Designing a minibinder against a Mucorales C2 domain-containing protein

This site on a C2 domain-containing protein from Mucorales poses a mixed chemical problem. Its strands display greasy side chains among arginines and a lysine, with a largely polar loop alongside, so a binder has to cover nonpolar surface while accommodating charges and hydrogen-bonding groups. All structures here are modeled, and every effect on binding is a prediction, not a measurement.

Target sequence: MQSSSLLGELVVVALKATTREQDPFCVFRVNEIMKRTKTDYGGGSYPIWDDQVNIPIRHGPYQMRVQVFNKDMSPNHLMGEAVIDLSKVMREKEHDGYFPLMCRGQPSGEIYLELTFYLAVREQWKRI

Starting 93-residue minibinder: MKIAKIDGIEIYMVEKDSAFLKLKGKKYPAFQDVYSILNNDISGAGLEIFELDENGLIPENNEEVKREFPNKIKKKIVKEIKKYLKKELKKLQ

Folding the sequences together gives this model.
């Protein structure tokens, strides 16, 4: 496996979604990295997560897949998904806003994300 | 990076804290609460293992994969992940 140089780190803060009232969690995927937020138990139709994931970026394609699930007694159900182009945040360093969610080709709500991109530096970054 | 193999299950860590497993050629994302694992959580409950659909995404209706990863096996996997995470944390100190 060839190791690519680190371009920077994408910080994703998932703040809220306008999906059905339940116990949501998000899964984020960029290339080979997949991470999830904590479940917002009892968050309802307007869950407030305030949860952060950090995703190192080494190569393209510069896209992030977002899946929002409702954690249920089994199975968990997809509430909505999106594909977010990371070019804006990588260029402008910040991209905050509501991103539309689709479920089975139909609008299913929005997710408010705060995206921040930190360019790689020579000094060591603290990493989780 | 493959950090261990237990009972035919390969354990991979990506970027120090993102995990997936391989078993019989199939890839399984494994989500973990790093805090729980580092605090000697031996139950395996802090590790949730899912399957991917044909597009490499979490299926629309999903649940933890339990048949291939019974709690006994999850405990062994968590032990290996914990060992790896502790080693990576020491590099940051």

Each mutant is made from the running best, initially the starting design, and compared with it.

Carrying E15D/I58A, the binder is predicted to be severely impaired in binding. Its Glu15 originally lies against target Ile33 and Pro56 and pairs with target Arg58, while its Ile58 covers target Met34 and Phe69. Both substitutions shorten a contacting side chain, but the mutant has no reliable pose to show which matters.

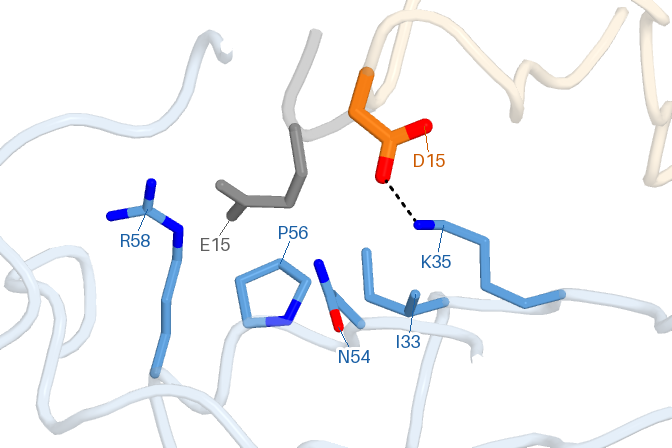
E15D near target Ile33, Pro56 and Arg58, with the old side chain gray, the new one orange and target residues blue. Only one of the repeated predictions is pictured each time, with dashes for its possible hydrogen bonds; the discussion ignores those that don't recur across predictions.

On this prediction, K16I/N62L would make binding far weaker. Binder Lys16 has no persistent contact, whereas binder Asn62 hydrogen-bonds to target Asn76, with a backbone-to-backbone bond as well. Leucine lacks asparagine's polar amide, a plausible cost, though the placement is too uncertain to confirm it.

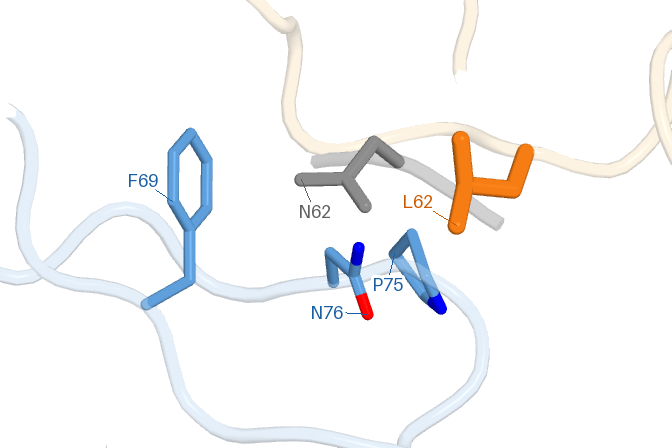
N62L with target Phe69, Pro75 and Asn76.

With E15D/F50L, predicted binding gets much worse, and no dependable complex emerges. The acid at binder position 15 is again shortened, and binder Phe50, which only grazes target Asn76, loses its ring. Their effects cannot be separated.

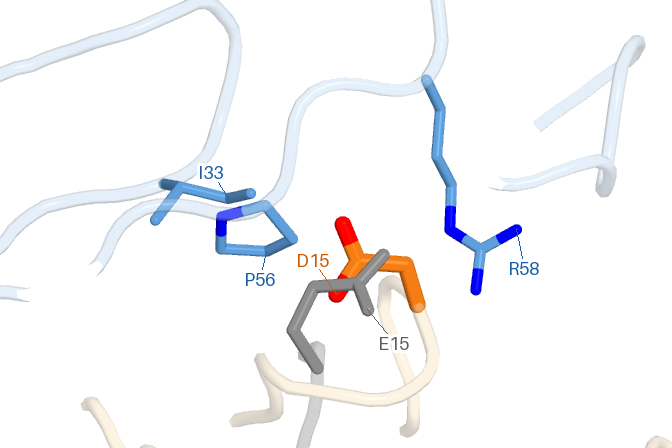
E15D with target Ile33, Pro56 and Arg58.

When E15I is modeled, the complex is greatly destabilized, with no convincing pose. Isoleucine might seem suited to target Ile33 and Pro56, but it cannot form a salt bridge. This single substitution suggests that binder position 15 needs a charge or an unbranched stem.

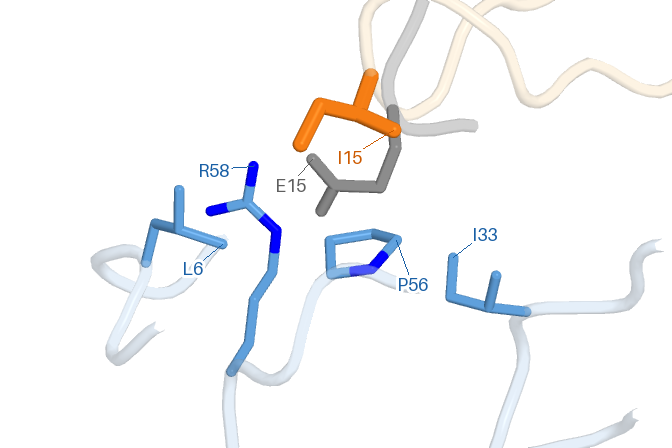
E15I with target Leu6, Ile33, Pro56 and Arg58.

The binder is changed by E60D/N61D, and a large predicted impairment follows. Its Glu60 normally bonds backbone to backbone with target Leu78 and pairs with Arg104, while its Asn61 rests on target Pro75 and hydrogen-bonds to His77. The modeling cannot place the mutant, so lost reach and added charge both remain possible causes.

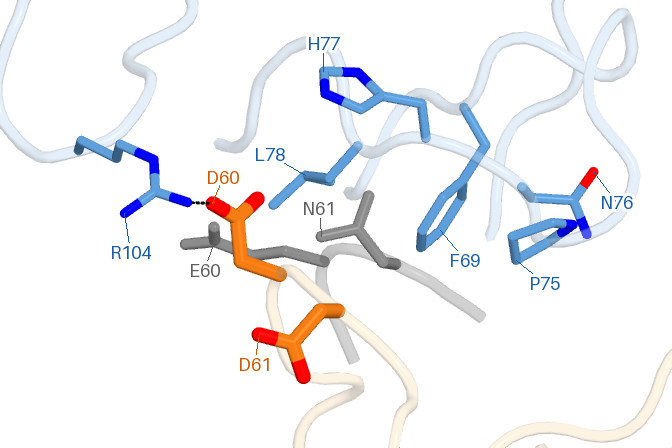
E60D/N61D with target Pro75, His77, Leu78 and Arg104.

Carrying S18M/E48W, the binder is expected to bind far more weakly. The substitutions remove the hydroxyl of binder Ser18, a hydrogen-bond partner of the target Met34 backbone, and the charge of binder Glu48, which pairs with target Arg36 and Lys71. Either loss might explain why no clear binding arrangement is found.

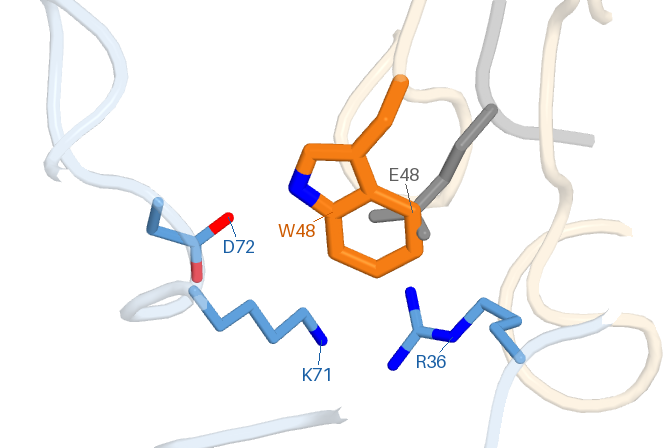
E48W with target Arg36, Lys71 and Asp72.

By prediction, Q32I would make binding stronger. Neither glutamine nor isoleucine at binder position 32 touches the target consistently, so contacts do not explain the gain. Isoleucine favors strands and may steady the one carrying binder Phe31. This mutant becomes the running best.

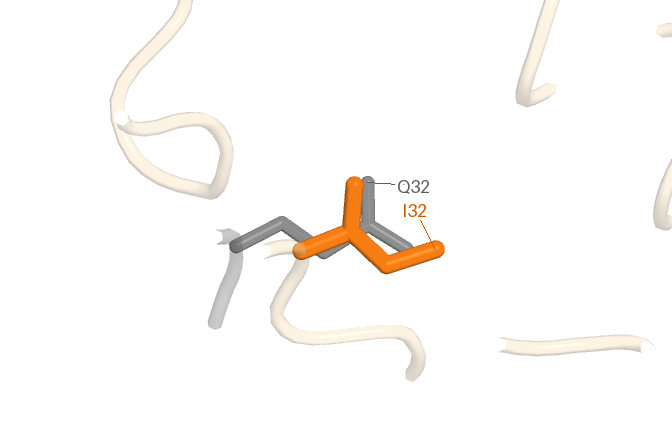
Q32I, with no target residue close enough to be drawn.

When it comes to V14K/N62D, predicted binding gets much worse. Binder Val14 only brushes target Glu32 and Ile33, while binder Asn62 lies against target Phe69 and bonds to Asn76. Each position gains a charge, and without a trustworthy pose neither can be singled out.

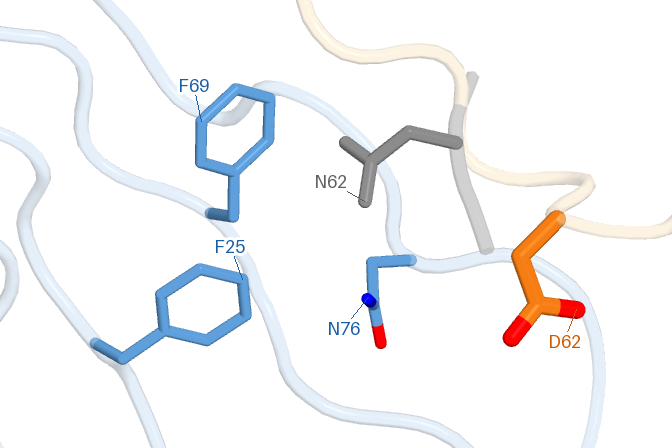
N62D laid onto the earlier design's pose, with target Phe25, Phe69 and Asn76.

When E15D/P29V is modeled, the complex is stabilized. Binder Asp15 gives up target Ile33 and Arg58, keeps Pro56 and forms a salt bridge with Lys35. Binder Val29 sits on target Met34 as proline did, and may suit its strand better. The binder's Phe20 also gains target Glu32, while its Phe31 loses target Val27. Aspartate is thus workable at position 15 in this setting, although neither substitution is isolated. Both are carried forward.

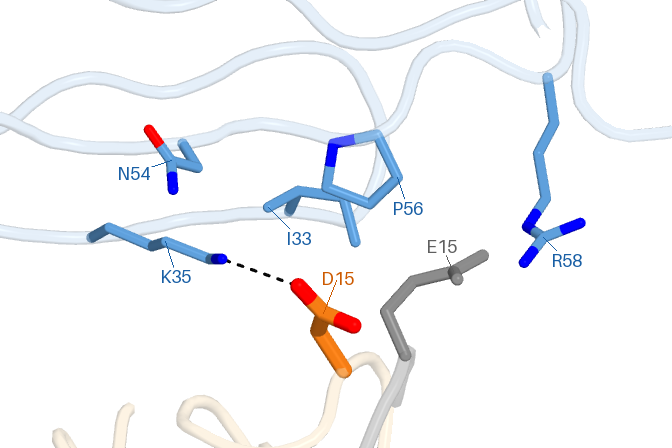
E15D with target Ile33, Lys35, Pro56 and Arg58.

The binder is changed by N62D alone, and predicted binding is impaired. Its Asn62 had several hydrogen bonds to target Asn76, whereas Asp62 merely skims target Pro75. Binder Glu60 also loses its backbone bond to target Leu78. Despite new contacts elsewhere, replacing the amide with a carboxylate, which cannot donate a hydrogen bond, seems to loosen this loop.

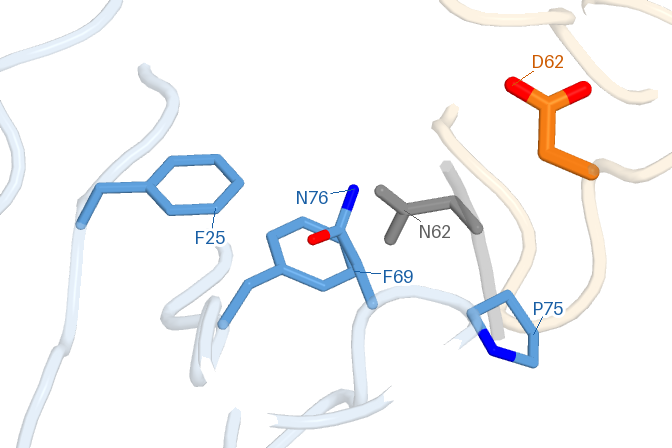
N62D with target Phe25, Phe69, Pro75 and Asn76.

Carrying F31Y, the binder is greatly impaired in predicted binding. Its Phe31 lies across target Met34, Lys35 and Arg36, and tyrosine keeps only the latter two. The added hydroxyl probably fits poorly and draws the ring off the methionine. A new contact between binder Leu57 and target Gln67 does not compensate.

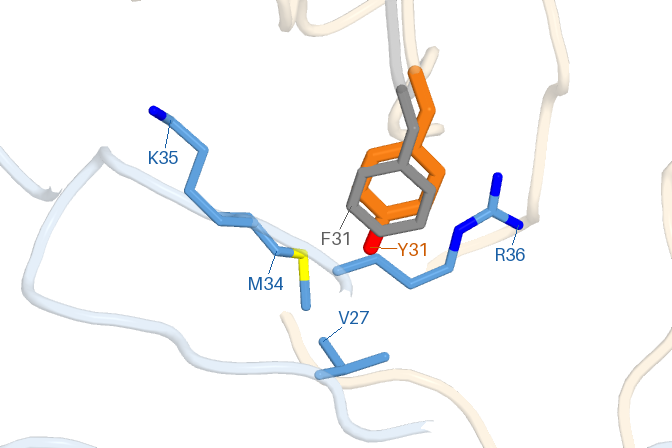
F31Y with target Val27, Met34, Lys35 and Arg36.

On this prediction, S18H/N62D would make binding weaker. Binder His18 keeps serine's bond to the target Met34 backbone, adds one to the Glu32 backbone and leans on Ile33 and Met34. However, binder Asp62 again lets go of target Asn76, the bond to target Leu78 disappears, and binder Asp15 loses some packing. Since N62D is harmful alone, it is the likelier cause.

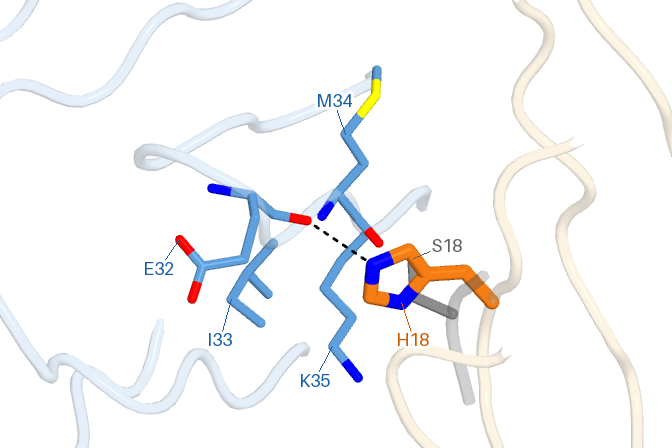
S18H with target Glu32, Ile33, Met34 and Lys35.

With D17W/N62H, expected binding gets far worse. Tryptophan cannot keep the salt bridge from binder Asp17 to target Lys35, and histidine may not reproduce the bonds from binder Asn62 to target Asn76. No credible pose remains to distinguish these explanations.

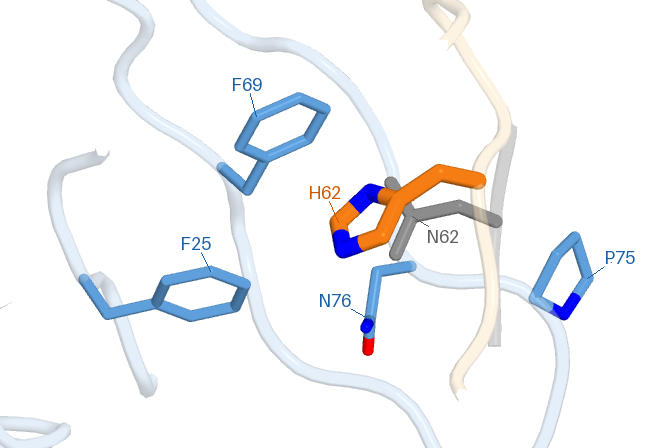
N62H with target Phe25, Phe69, Pro75 and Asn76.

When G56D is modeled, the complex is essentially unaffected. Binder residue 56 hydrogen-bonds to target Arg29 through its backbone either way, and the new carboxylate forms no salt bridge. The running best keeps its glycine.

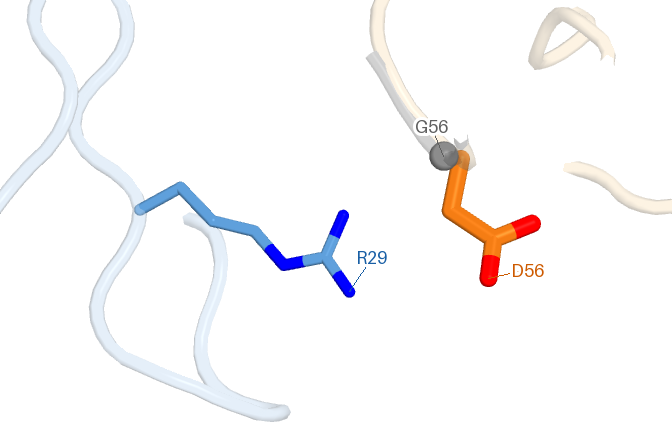
G56D with target Arg29.

The binder is changed by D15E/S18H, and what follows is a predicted enhancement of binding. Its restored Glu15 regains target Ile33 while keeping Pro56 and the Lys35 salt bridge. Its His18 bonds to the backbone of target Glu32 and Met34 and rests on Ile33 and Met34. Binder Phe20 adds target Arg29 and Met34, and binder Glu63 adds target Pro75. Fuller coverage of this strand plausibly explains the gain, which belongs to the pair. Both substitutions enter the running best.

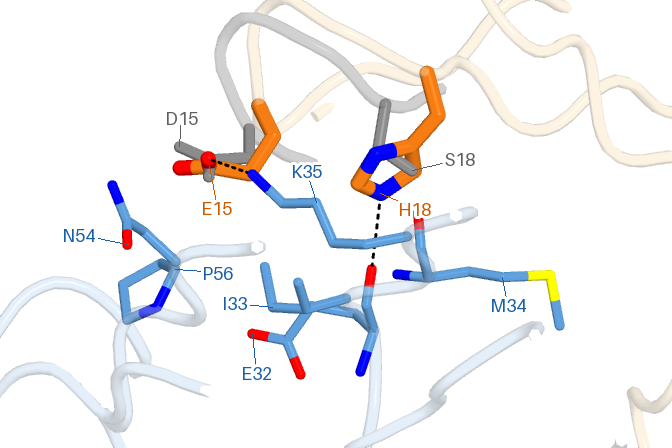
D15E/S18H with target Glu32, Ile33, Met34, Lys35 and Pro56.

Carrying D17F/F31M, the binder is predicted to bind much more poorly, and its position on the target becomes uncertain. It loses both the Asp17 charge facing target Lys35 and the Phe31 ring over target Met34 and Arg36. Flexible methionine may be a poor replacement for that flat surface.

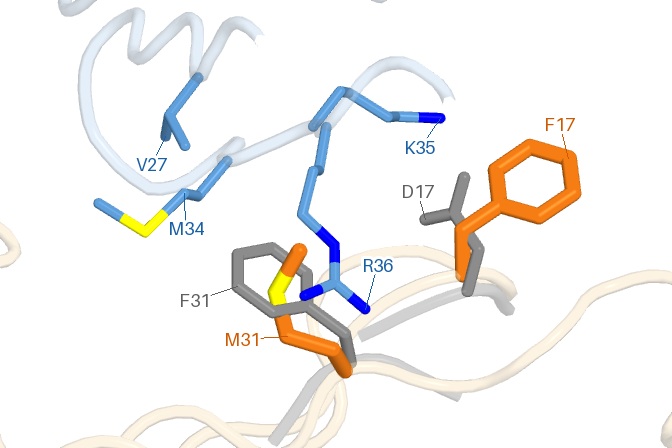
D17F/F31M laid onto the earlier design's pose, with target Val27, Met34, Lys35 and Arg36.

By prediction, F20I/L57I would make binding far weaker. Binder Phe20 spans target Arg29, Glu32 and Met34, but isoleucine holds none of them steadily. Binder Ile57 still meets target Arg65 as leucine did. The contacts point toward the missing ring, though that substitution is not tested alone.

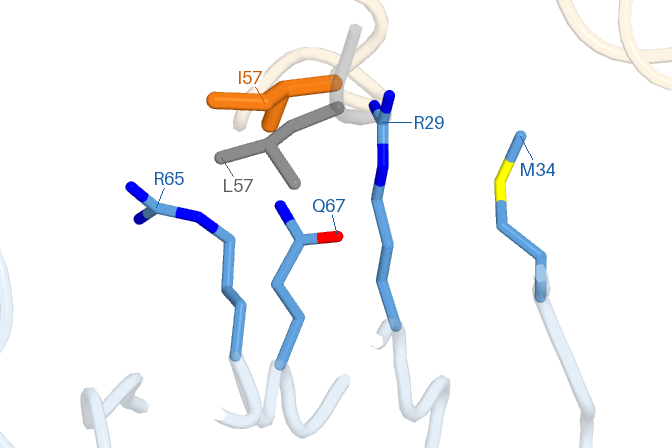
L57I with target Arg29, Met34, Arg65 and Gln67.

When it comes to D17F/F20M, predicted binding gets much worse, with no well-defined complex. The binder gives up its Asp17 salt bridge to target Lys35 together with the broad Phe20 ring. Moving an aromatic group to position 17 apparently cannot make up for the combined loss.

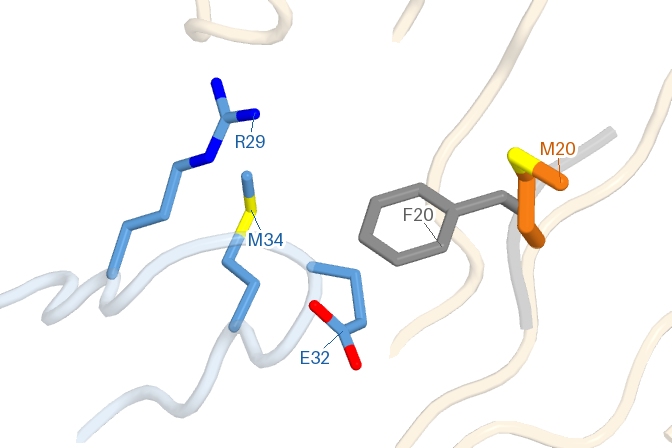
F20M with target Arg29, Glu32 and Met34.

When L52M/E60M is modeled, the complex is strongly destabilized and the binder shifts. Its Met52 still touches target Met34, but its Met60 loses target Leu78 and the Arg104 salt bridge, only glancing against Pro75. Binder Phe20 and Gly56 also release target Arg29, which binder Asp53 picks up. Loss of the acidic anchor may drive the shift, although L52M could contribute.

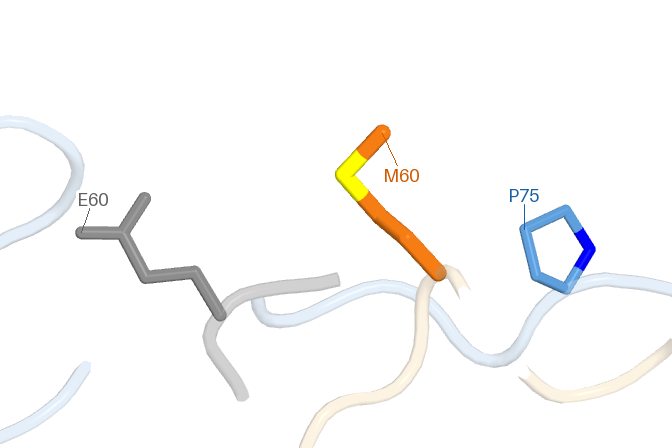
E60M with target Pro75, the earlier binder laid onto the mutant's pose.

The best design overall carries S18H/P29V/Q32I, with position 15 back at glutamate. It is predicted to bind far better than the starting design, with a confidently modeled interface.

Final sequence: MKIAKIDGIEIYMVEKDHAFLKLKGKKYVAFIDVYSILNNDISGAGLEIFELDENGLIPENNEEVKREFPNKIKKKIVKEIKKYLKKELKKLQ

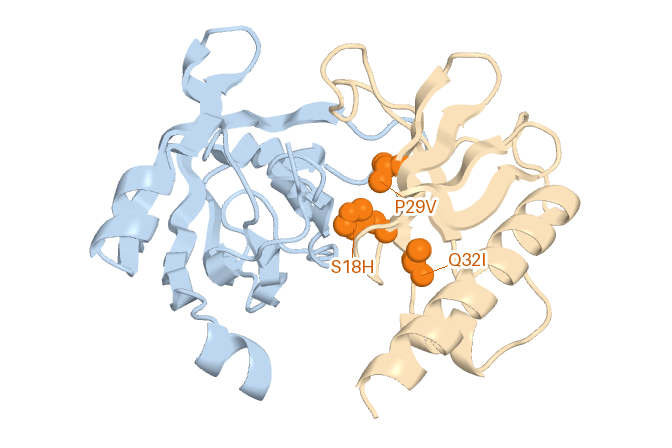
The whole final complex, with the target pale blue, the binder pale orange and side chains that differ from the start as orange spheres.

The predictions favor a nonpolar cover for target Met34, supplied by binder Phe20, Val29, Phe31 and Leu52, with binder Ile58 on neighboring target Val27 and Phe69. Around it they favor acids facing the target's positive charges: binder Glu15 and Asp17 at Lys35, Glu48 at Arg36 and Glu60 at Arg104. Hydrogen bonds complete the interface, from binder His18 to the backbone of target Glu32 and Met34, and from binder residues 60 to 63 to target residues 74 to 78, notably Asn62 to Asn76. Isoleucine is preferred at binder position 32 despite making no lasting contact.

The clearest binder changes to avoid, on these predictions, are isoleucine at 15, tyrosine at 31 and aspartate at 62, each tested alone. Paired substitutions also argue, less directly, against removing the Phe20 ring or trading the acids at 17, 48 and 60 for hydrophobic side chains.